Student: The target is a DUF22 domain-containing protein from Methanococcales: MFKIVGRIKEIEEELKENKYPGKIKLEVLGKKECIIADEDAEFKAGEVKAIKIKKIELLPYTISIISAYAKHSIGTTLSIGEETPMPYGSKRIGEYAIFAAVKDGIVKKGDVIGNLLLLHGKE

The starting binder is a nanobody: QLQLVESGGGLVQAGGSLRLSCTASGSTFDMGWFRQGPGKEREFVAVIHVYKGSTYYVDSVKGRFTISRDNAKNTLYLQMNSLKSEDTAVYYCAAKDLLNSNLMYWGKGTRVTVSS

Computed backbone of the complex, before any changes:
């Protein structure tokens, strides 16, 4: 639930004018996938780098969103990456995570380092 | 917004070579090349990853094409050797957004024509 304060009328008029800025119809029938480290990795505070993860399949026209709820004790996943990057309309396979550490520590193989919400769109 | 600008396309004889360049105006994690031949869908060609600089190529170009990145110039390259007529396509530089993996950024493309 979002609370918009101060500029509600201006935002409403903007939304009406651009109500459908694309052909996206969103029904909330998504699924949650754990982002699981598939290697050990040592991090220093402030370090951002890729870590291999257990593969996550994304069907064509799937939007992926990192859940704010899921984190690791030393940091969080910013996004997932693909060994063969593919566009939105193609099947994609998440094979690594871009992980940002907030303190020194180790991510161990098998650790949950985030959660991914997968929303299935249509062309 | 990330901007990608390709160059280096042109007309070349079969068996010849070309080097494509792509200059990025920002930071990206993974960058690569796609191509779209006449009447075909856009297909993956090569990628160079931020993770250890690893590379991956579609089978049809392995051993002939080499992807590389010059981090100091923020420039991606594709060295294309032993060109064949089936390599004729518009070649696109592509990048995955650091903060939104749902986004694929594209250059405008550079045309490569391989004559027999």
């Amino acid at each position: 639930m979002f609370k918009i304060v101060g500029r509600i009328k201006e935002i409403e008029e903007e939304l009406k004018e651009n109500k459908y800025p694309g052909k996206i119809k969103l029904e909330v029938l998504g699924k949650k996938e754990c982002i699981i480290a598939d290697e050990d990795a040592e991090f220093k505070a402030g370090e951002v780098k890729a870590i291999k993860i257990k593969k996550i399949e994304l069907l064509p026209y799937t939007i992926s969103i990192i859940s704010a709820y899921a984190k690791h004790s030393i940091g969080t996943t910013l996004s997932i990456g693909e060994e063969t990057p593919m566009p939105y309309g193609s099947k994609r396979i998440g094979e690594y995570a871009i992980f940002a550490a907030v303190k020194d520590g180790i991510v161990k193989k098998g650790d949950v380092i985030g959660n991914l919400l997968l929303l299935h769109g249509k062309e | 917004q990330l901007q990608l600008v390709e160059s280096g396309g042109g007309l070349v004889q079969a068996g010849g070579s070309l080097r494509l360049s792509c200059t990025a105006s920002g930071s990206t994690f993974d960058m690569g090349w796609f191509r779209q031949g006449p009447g075909k869908e856009r297909e993956f060609v090569a990628v160079i990853h931020v993770y250890k600089g690893s590379t991956y190529y579609v089978d049809s170009v392995k051993g002939r094409f080499t992807i590389s990145r010059d981090n100091a110039k923020n420039t991606l390259y594709l060295q294309m050797n032993s060109l064949k007529s089936e390599d004729t396509a518009v070649y696109y530089c592509a990048a995955k957004d650091l903060l939104n993996s749902n986004l694929m950024y594209w250059g405008k493309g550079t045309r490569v024509t391989v004559s027999s």

Where do they meet?

Tutor: On target strands that include A50, S64, S79, Y96 and I98, and on the target loop from E82 to Y88. Binder F34, F44, V47, M104 and W106 lie against that loop, while binder F29 and L98 rest on target I98. Numbering is sequential along each chain, not by an antibody scheme. All structures and outcomes here come from computation rather than experiment.

Student: In the first round, would you keep the S101A+N102Q variant or drop it?

Tutor: Drop it; predicted binding suffers. Binder S101 only grazes the target, but N102 sits against target I63 and S64 and hydrogen-bonds to the latter. A longer glutamine may spoil that fit, though the variant has no reliable pose and neither replacement is isolated.

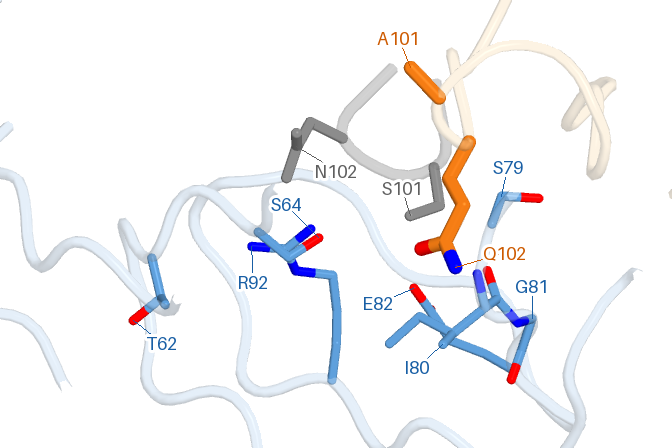
S101A+N102Q laid onto the earlier pose near target S64, S79 and R92, with old side chains gray, new ones orange and target residues blue. Dashes in these pictures mark polar contacts in a single prediction; the text goes by what most predictions agree on, which may be fewer bonds.

Student: Does S101P+M104Y reduce the binder's affinity for the target?

Tutor: Yes, modelled affinity seems to decrease. Binder M104 originally lies on target P85 and M86. Tyrosine adds bulk and proline restricts the backbone, but the variant cannot be placed well enough to say which matters.

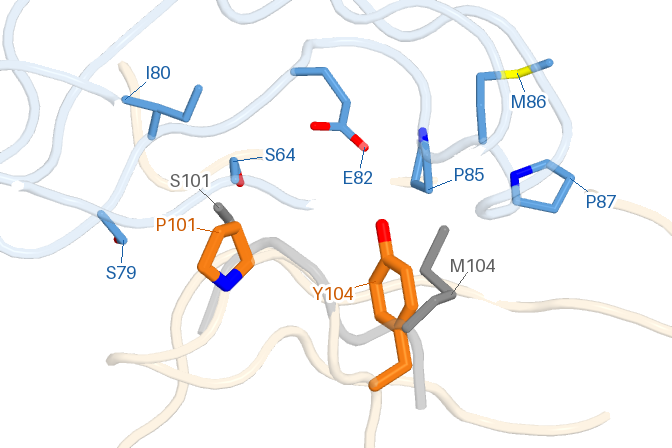
S101P+M104Y beside target S64, S79, P85 and M86.

Student: Would ordering K96R+N102L give me a better binder than I have now?

Tutor: No, a worse one is predicted. Binder K96 forms a salt bridge with target E82 and a hydrogen bond to the target M86 backbone. Arginine keeps the charge in a different shape, while leucine cannot make N102's side-chain hydrogen bonds. Either could hurt; the new pose is uncertain.

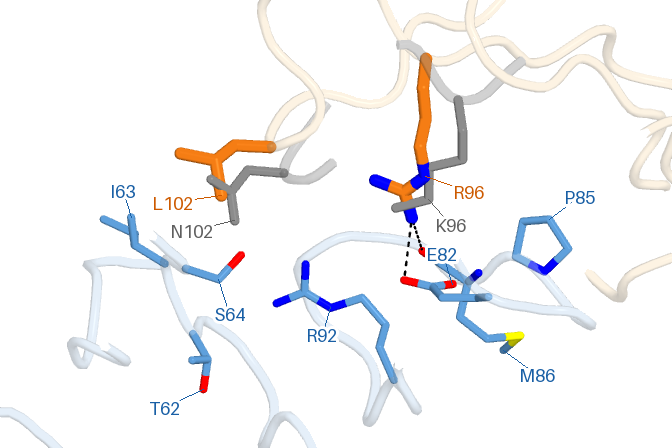
K96R+N102L near target S64, E82, M86 and R92.

Student: Identify the impact of D30S+S101F on binding strength.

Tutor: Computed binding strength decreases. Serine may be too short to keep binder D30's hydrogen bond to target Y96, and phenylalanine may crowd its neighbours. Without a dependable pose, both remain guesses.

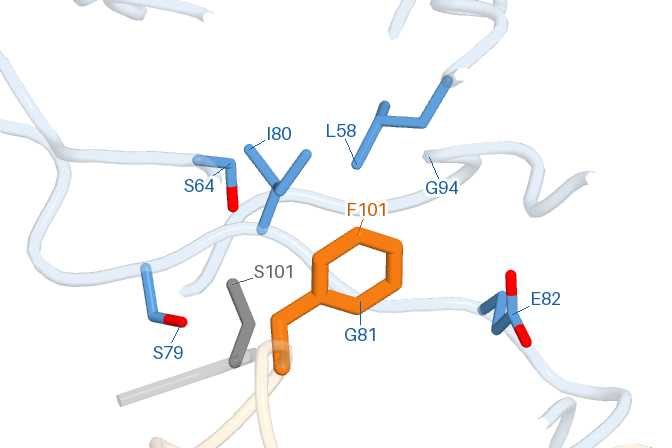
S101F among target S64, S79, I80 and E82.

Student: Give a verdict on M104Y alone: tighter, looser, or the same?

Tutor: Looser, by prediction, so the starting design remains the current lead. No trustworthy pose emerges, but flexible methionine plausibly fits against target P85 and M86 better than a rigid ring does.

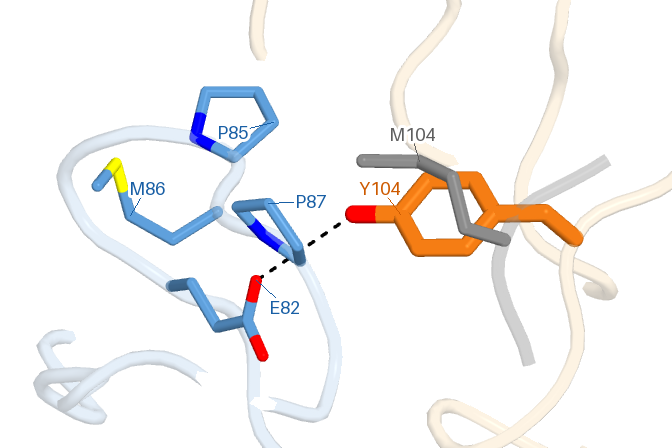
M104Y beside target P85, M86 and P87.

Student: What's the binding verdict on F29M+Y56K?

Tutor: Favorable: much stronger predicted binding, making this the current lead. Binder F29 touches target I98, whereas M29 also reaches target S79 and Y96. Binder Y56 hardly meets target T84, while K56 hydrogen-bonds to it. Binder Y51 also trades packing on target A50 for a backbone-to-backbone hydrogen bond. The flexible side chains may let the binder settle better, but the credit cannot be divided.

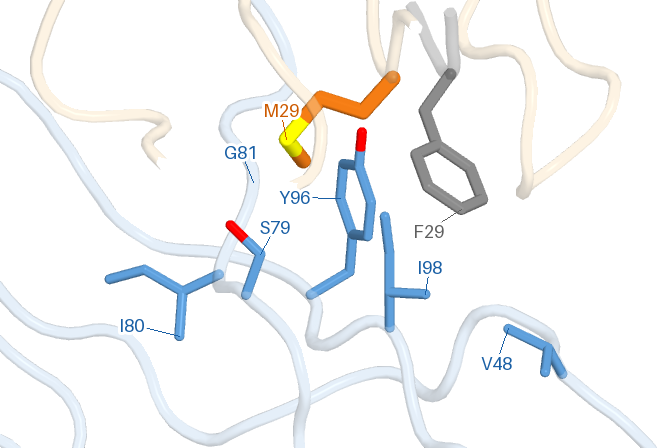
F29M beside target S79, Y96 and I98.

Student: Would you keep D97S+S101H or drop it?

Tutor: Keep it; predicted binding improves, and it becomes the current lead. Going into this round, binder S101 hydrogen-bonds to target S79 and the I80 backbone. H101 bonds to target S79 and to both side chain and backbone of S64, and packs against I66 and I80, although binder N102 loses a bond to S64. A polar ring seems suited to this mixed patch. Binder position 97 makes no lasting contact either way, but could contribute indirectly.

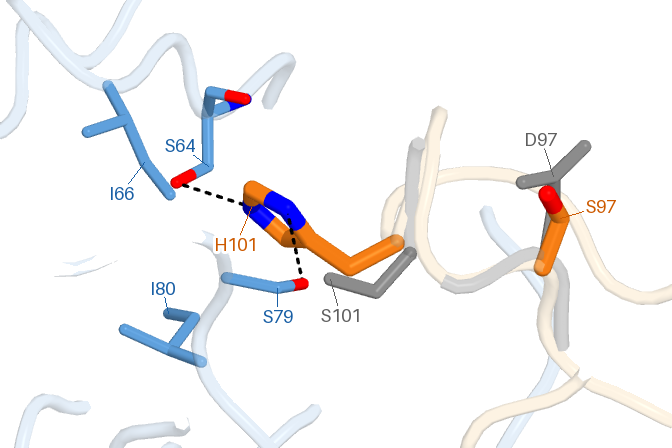
D97S+S101H with target S64, I66, S79 and I80.

Student: Does M29Q reduce affinity?

Tutor: No, computed affinity seems to increase, and Q29 joins the current lead. It gives up methionine's packing on target S79 and Y96, stays against I98, and hydrogen-bonds to S79 and the I80 backbone. The amide probably satisfies polar groups that methionine can only cover.

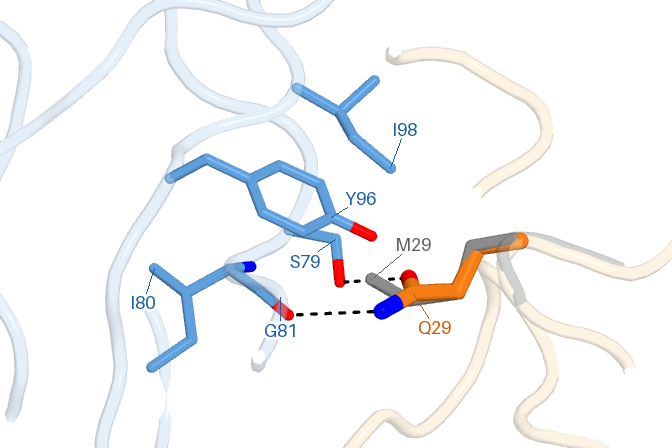
M29Q near target S79, I80, Y96 and I98.

Student: Would ordering N102D give me a better binder?

Tutor: No, an equivalent one is expected, so N102 stays. Both residues touch target I63 and S64 and bond to the S64 backbone. Aspartate adds contacts, including a salt bridge with target R92 and a bond to the S64 side chain. The cost of stripping water from a charge may cancel those gains.

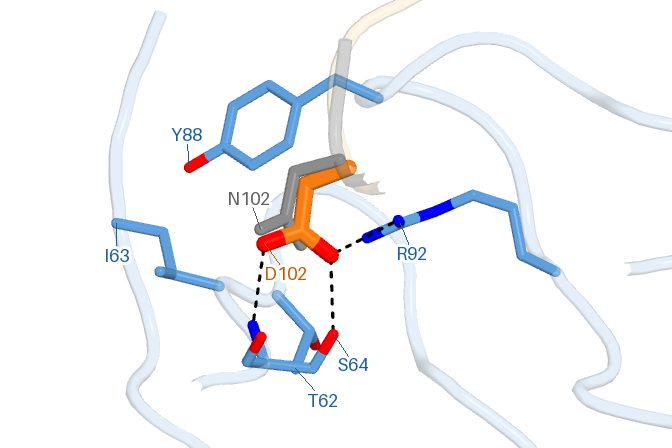
N102D beside target I63, S64 and R92.

Student: Identify the impact of Q29F+H101S.

Tutor: Predicted binding strength decreases when these starting residues return. Binder F29 still touches target I98 but lacks glutamine's hydrogen bonds. Binder S101 keeps a bond to target S79 while losing histidine's hold on S64, I66 and I80. Both losses may count.

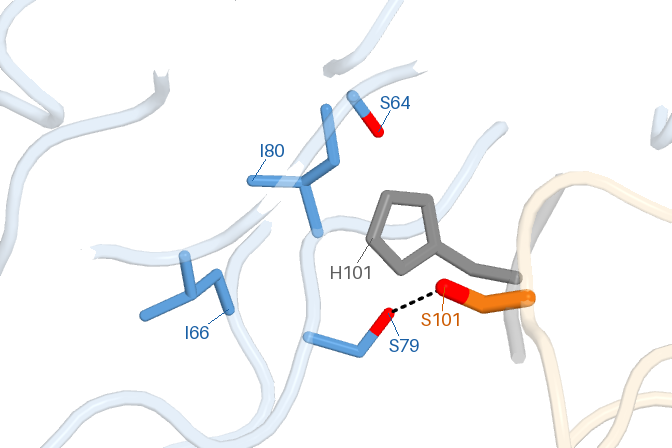
H101S among target S64, I66, S79 and I80.

Student: Your verdict on D30Y+M104L: tighter, looser, or the same?

Tutor: Far looser in the model. Binder Y30 exchanges aspartate's bond to target Y96 for one to E82. Binder M104 spans target P85, M86 and P87 in the current lead, but leucine reaches only P87. Binder F34 and F44 also shift onto target P85, suggesting that the pair disturbs the grip on this loop.

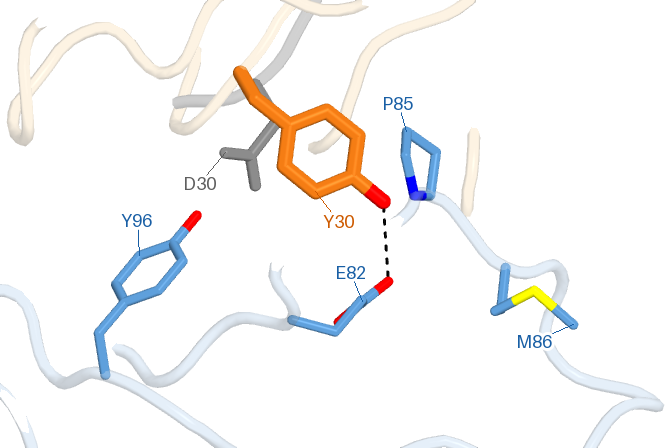
D30Y near target E82, P85 and Y96.

Student: What's the binding verdict on Q29L+H49G?

Tutor: Unfavorable: much weaker predicted binding. Leucine keeps the contact with target I98 without glutamine's hydrogen bonds. Binder H49 bonds to the backbone of target E82 and E83 and leans on E83 and Y96; glycine, having no side chain, keeps none of this. Binder Y51 also loses its backbone bond to target A50.

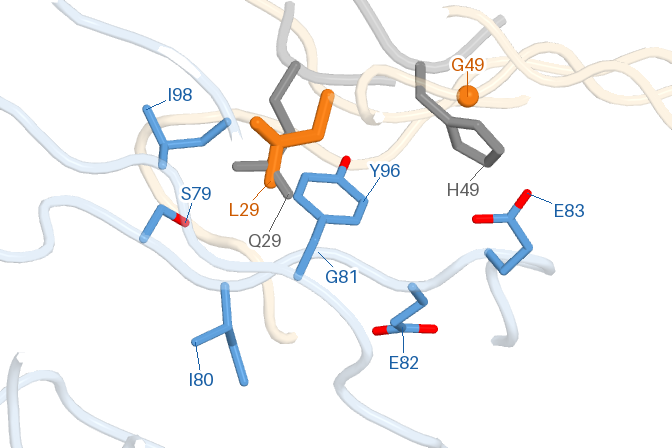
Q29L+H49G with target S79, E82, E83, Y96 and I98.

Student: Would you keep H49F+Y51F or drop it?

Tutor: Drop it; modelled binding suffers. Binder F49 lies against target E83, P85 and Y96, but its ring cannot hydrogen-bond to the loop. Binder F51 retains packing on target V48 and I98 yet loses the backbone bond to A50, presumably through a shift in position. Packing alone seems a poor substitute.

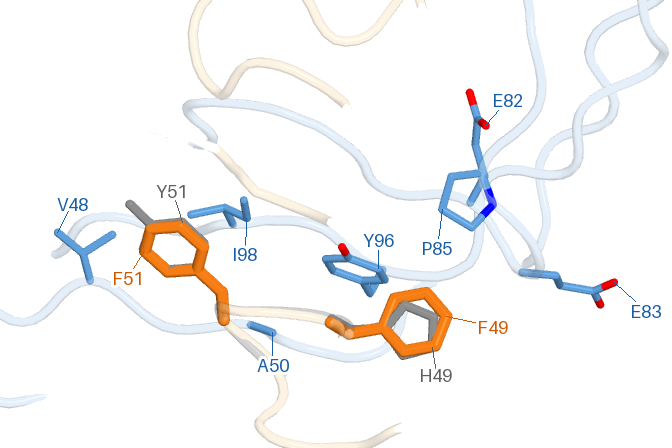
H49F+Y51F, with the old binder laid onto the new pose, near target V48, A50, E83 and Y96.

Student: Does H49R+H101S reduce affinity?

Tutor: Yes, predicted affinity falls sharply. Binder R49 keeps the bond to the target E83 backbone and gains a salt bridge with E95, but loses the E82 bond and histidine's packing. Binder S101 merely brushes the target. The new charge pair apparently cannot repay the combined losses.

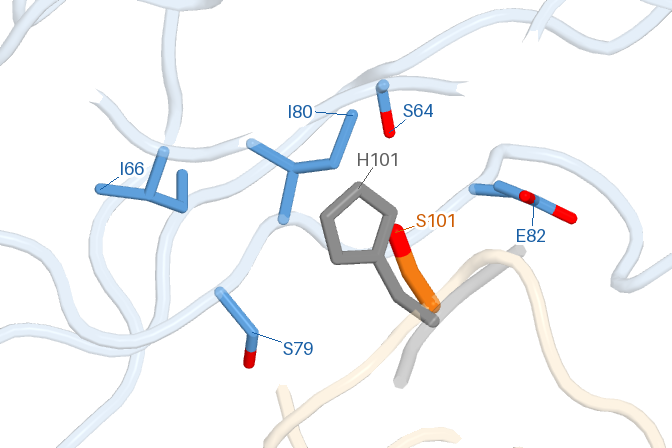
H101S near target S64, I66, I80 and E82.

Student: Would ordering H49R+L98I give me a better binder?

Tutor: No, a far worse one is predicted. Arginine makes the same trade as before, and binder Y51 loses its contacts with target V48, A50 and I98. Binder residue 98 touches the target's own I98 as either leucine or isoleucine. That casts suspicion on arginine, although no round isolates it.

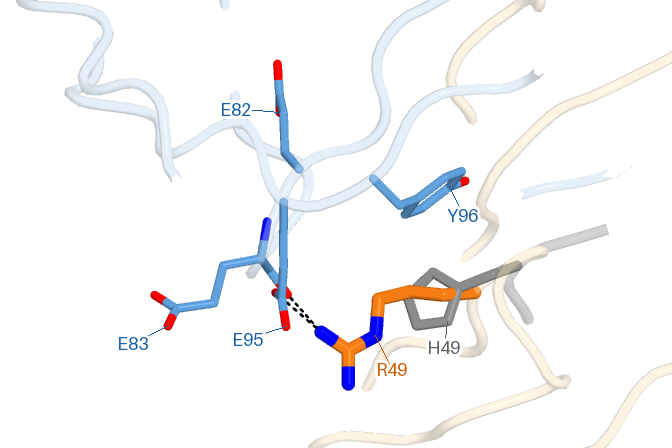
H49R beside target E82, E83, E95 and Y96.

Student: Identify the impact of Q29L by itself.

Tutor: Computed binding strength decreases. Leucine still rests on target I98, but the bonds to S79 and the I80 backbone disappear, and binder H101 loses its own bond to S79. Glutamine's advantage over both leucine and methionine points to its amide. The larger drop with Q29L+H49G suggests that removing binder H49 carries a further cost.

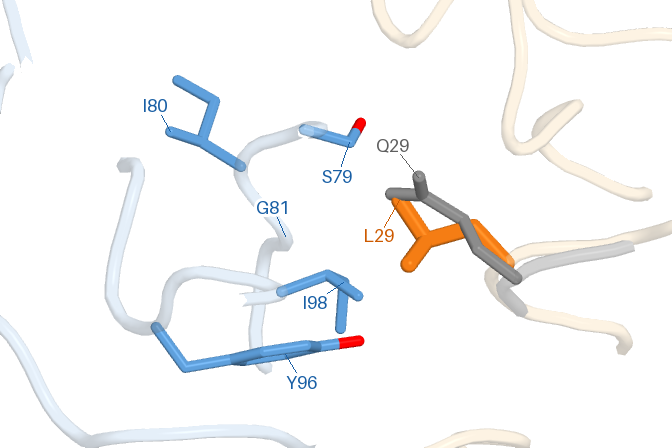
Q29L near target S79, I80 and I98.

Student: And D30K+L98Y: tighter, looser, or the same?

Tutor: Far looser, by prediction. Binder D30 contacts target P85 and Y96, and binder L98 touches target I98. Reversing a charge and adding a bulky ring might disrupt both spots, but there is no credible pose to confirm it.

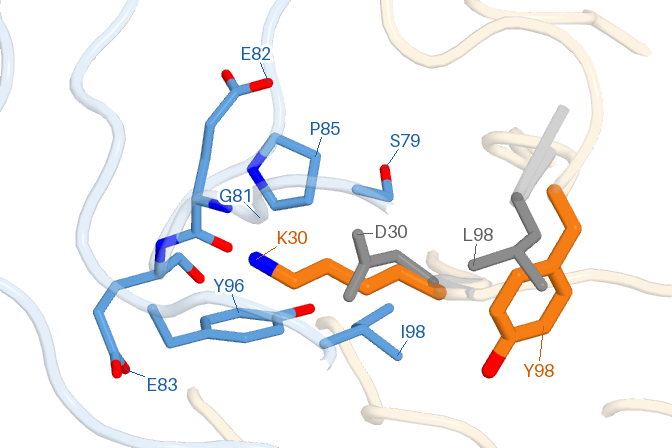
D30K+L98Y laid onto the earlier pose near target E82, P85, Y96 and I98.

Student: Which design ranks highest overall?

Tutor: The one carrying F29Q+Y56K+D97S+S101H. It is predicted to bind far better than the start, with a confidently modelled interface. Its sequence is: QLQLVESGGGLVQAGGSLRLSCTASGSTQDMGWFRQGPGKEREFVAVIHVYKGSTKYVDSVKGRFTISRDNAKNTLYLQMNSLKSEDTAVYYCAAKSLLNHNLMYWGKGTRVTVSS

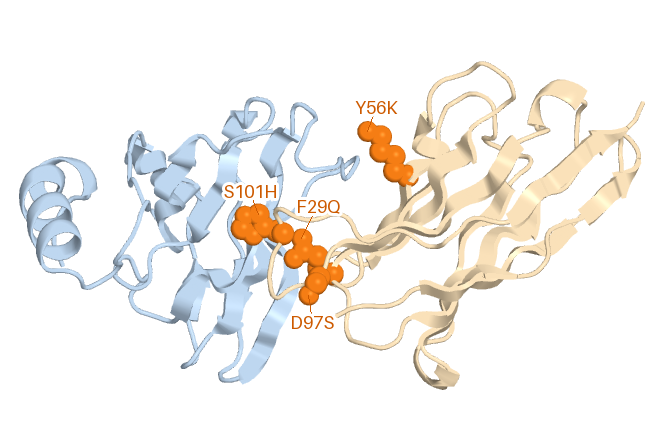
The final complex, with the target pale blue, the binder pale orange and the side chains that differ from the start as orange spheres.

Student: What does this target want from a binder?

Tutor: The predictions favor side chains that pack and hydrogen-bond together: glutamine at binder position 29 for target S79 and I80, histidine at 101 for target S64, I66, S79 and I80, and histidine at 49 for the target backbone at E82 and E83. They also favor methionine at binder position 104, along target P85 to P87. Single replacements support positions 29 and 104; the histidines rest on paired ones.

Around these, the favored binder has D30 against target Y96, Y51 against target V48 and A50, K56 against target T84, K96 against target E82, and L98 against target I98. Binder position 102 accepts asparagine or aspartate.

The predictions argue against purely hydrophobic residues at binder position 29, tyrosine at 104, and combinations that remove D30 or either histidine. An added salt bridge is not enough by itself to expect tighter binding.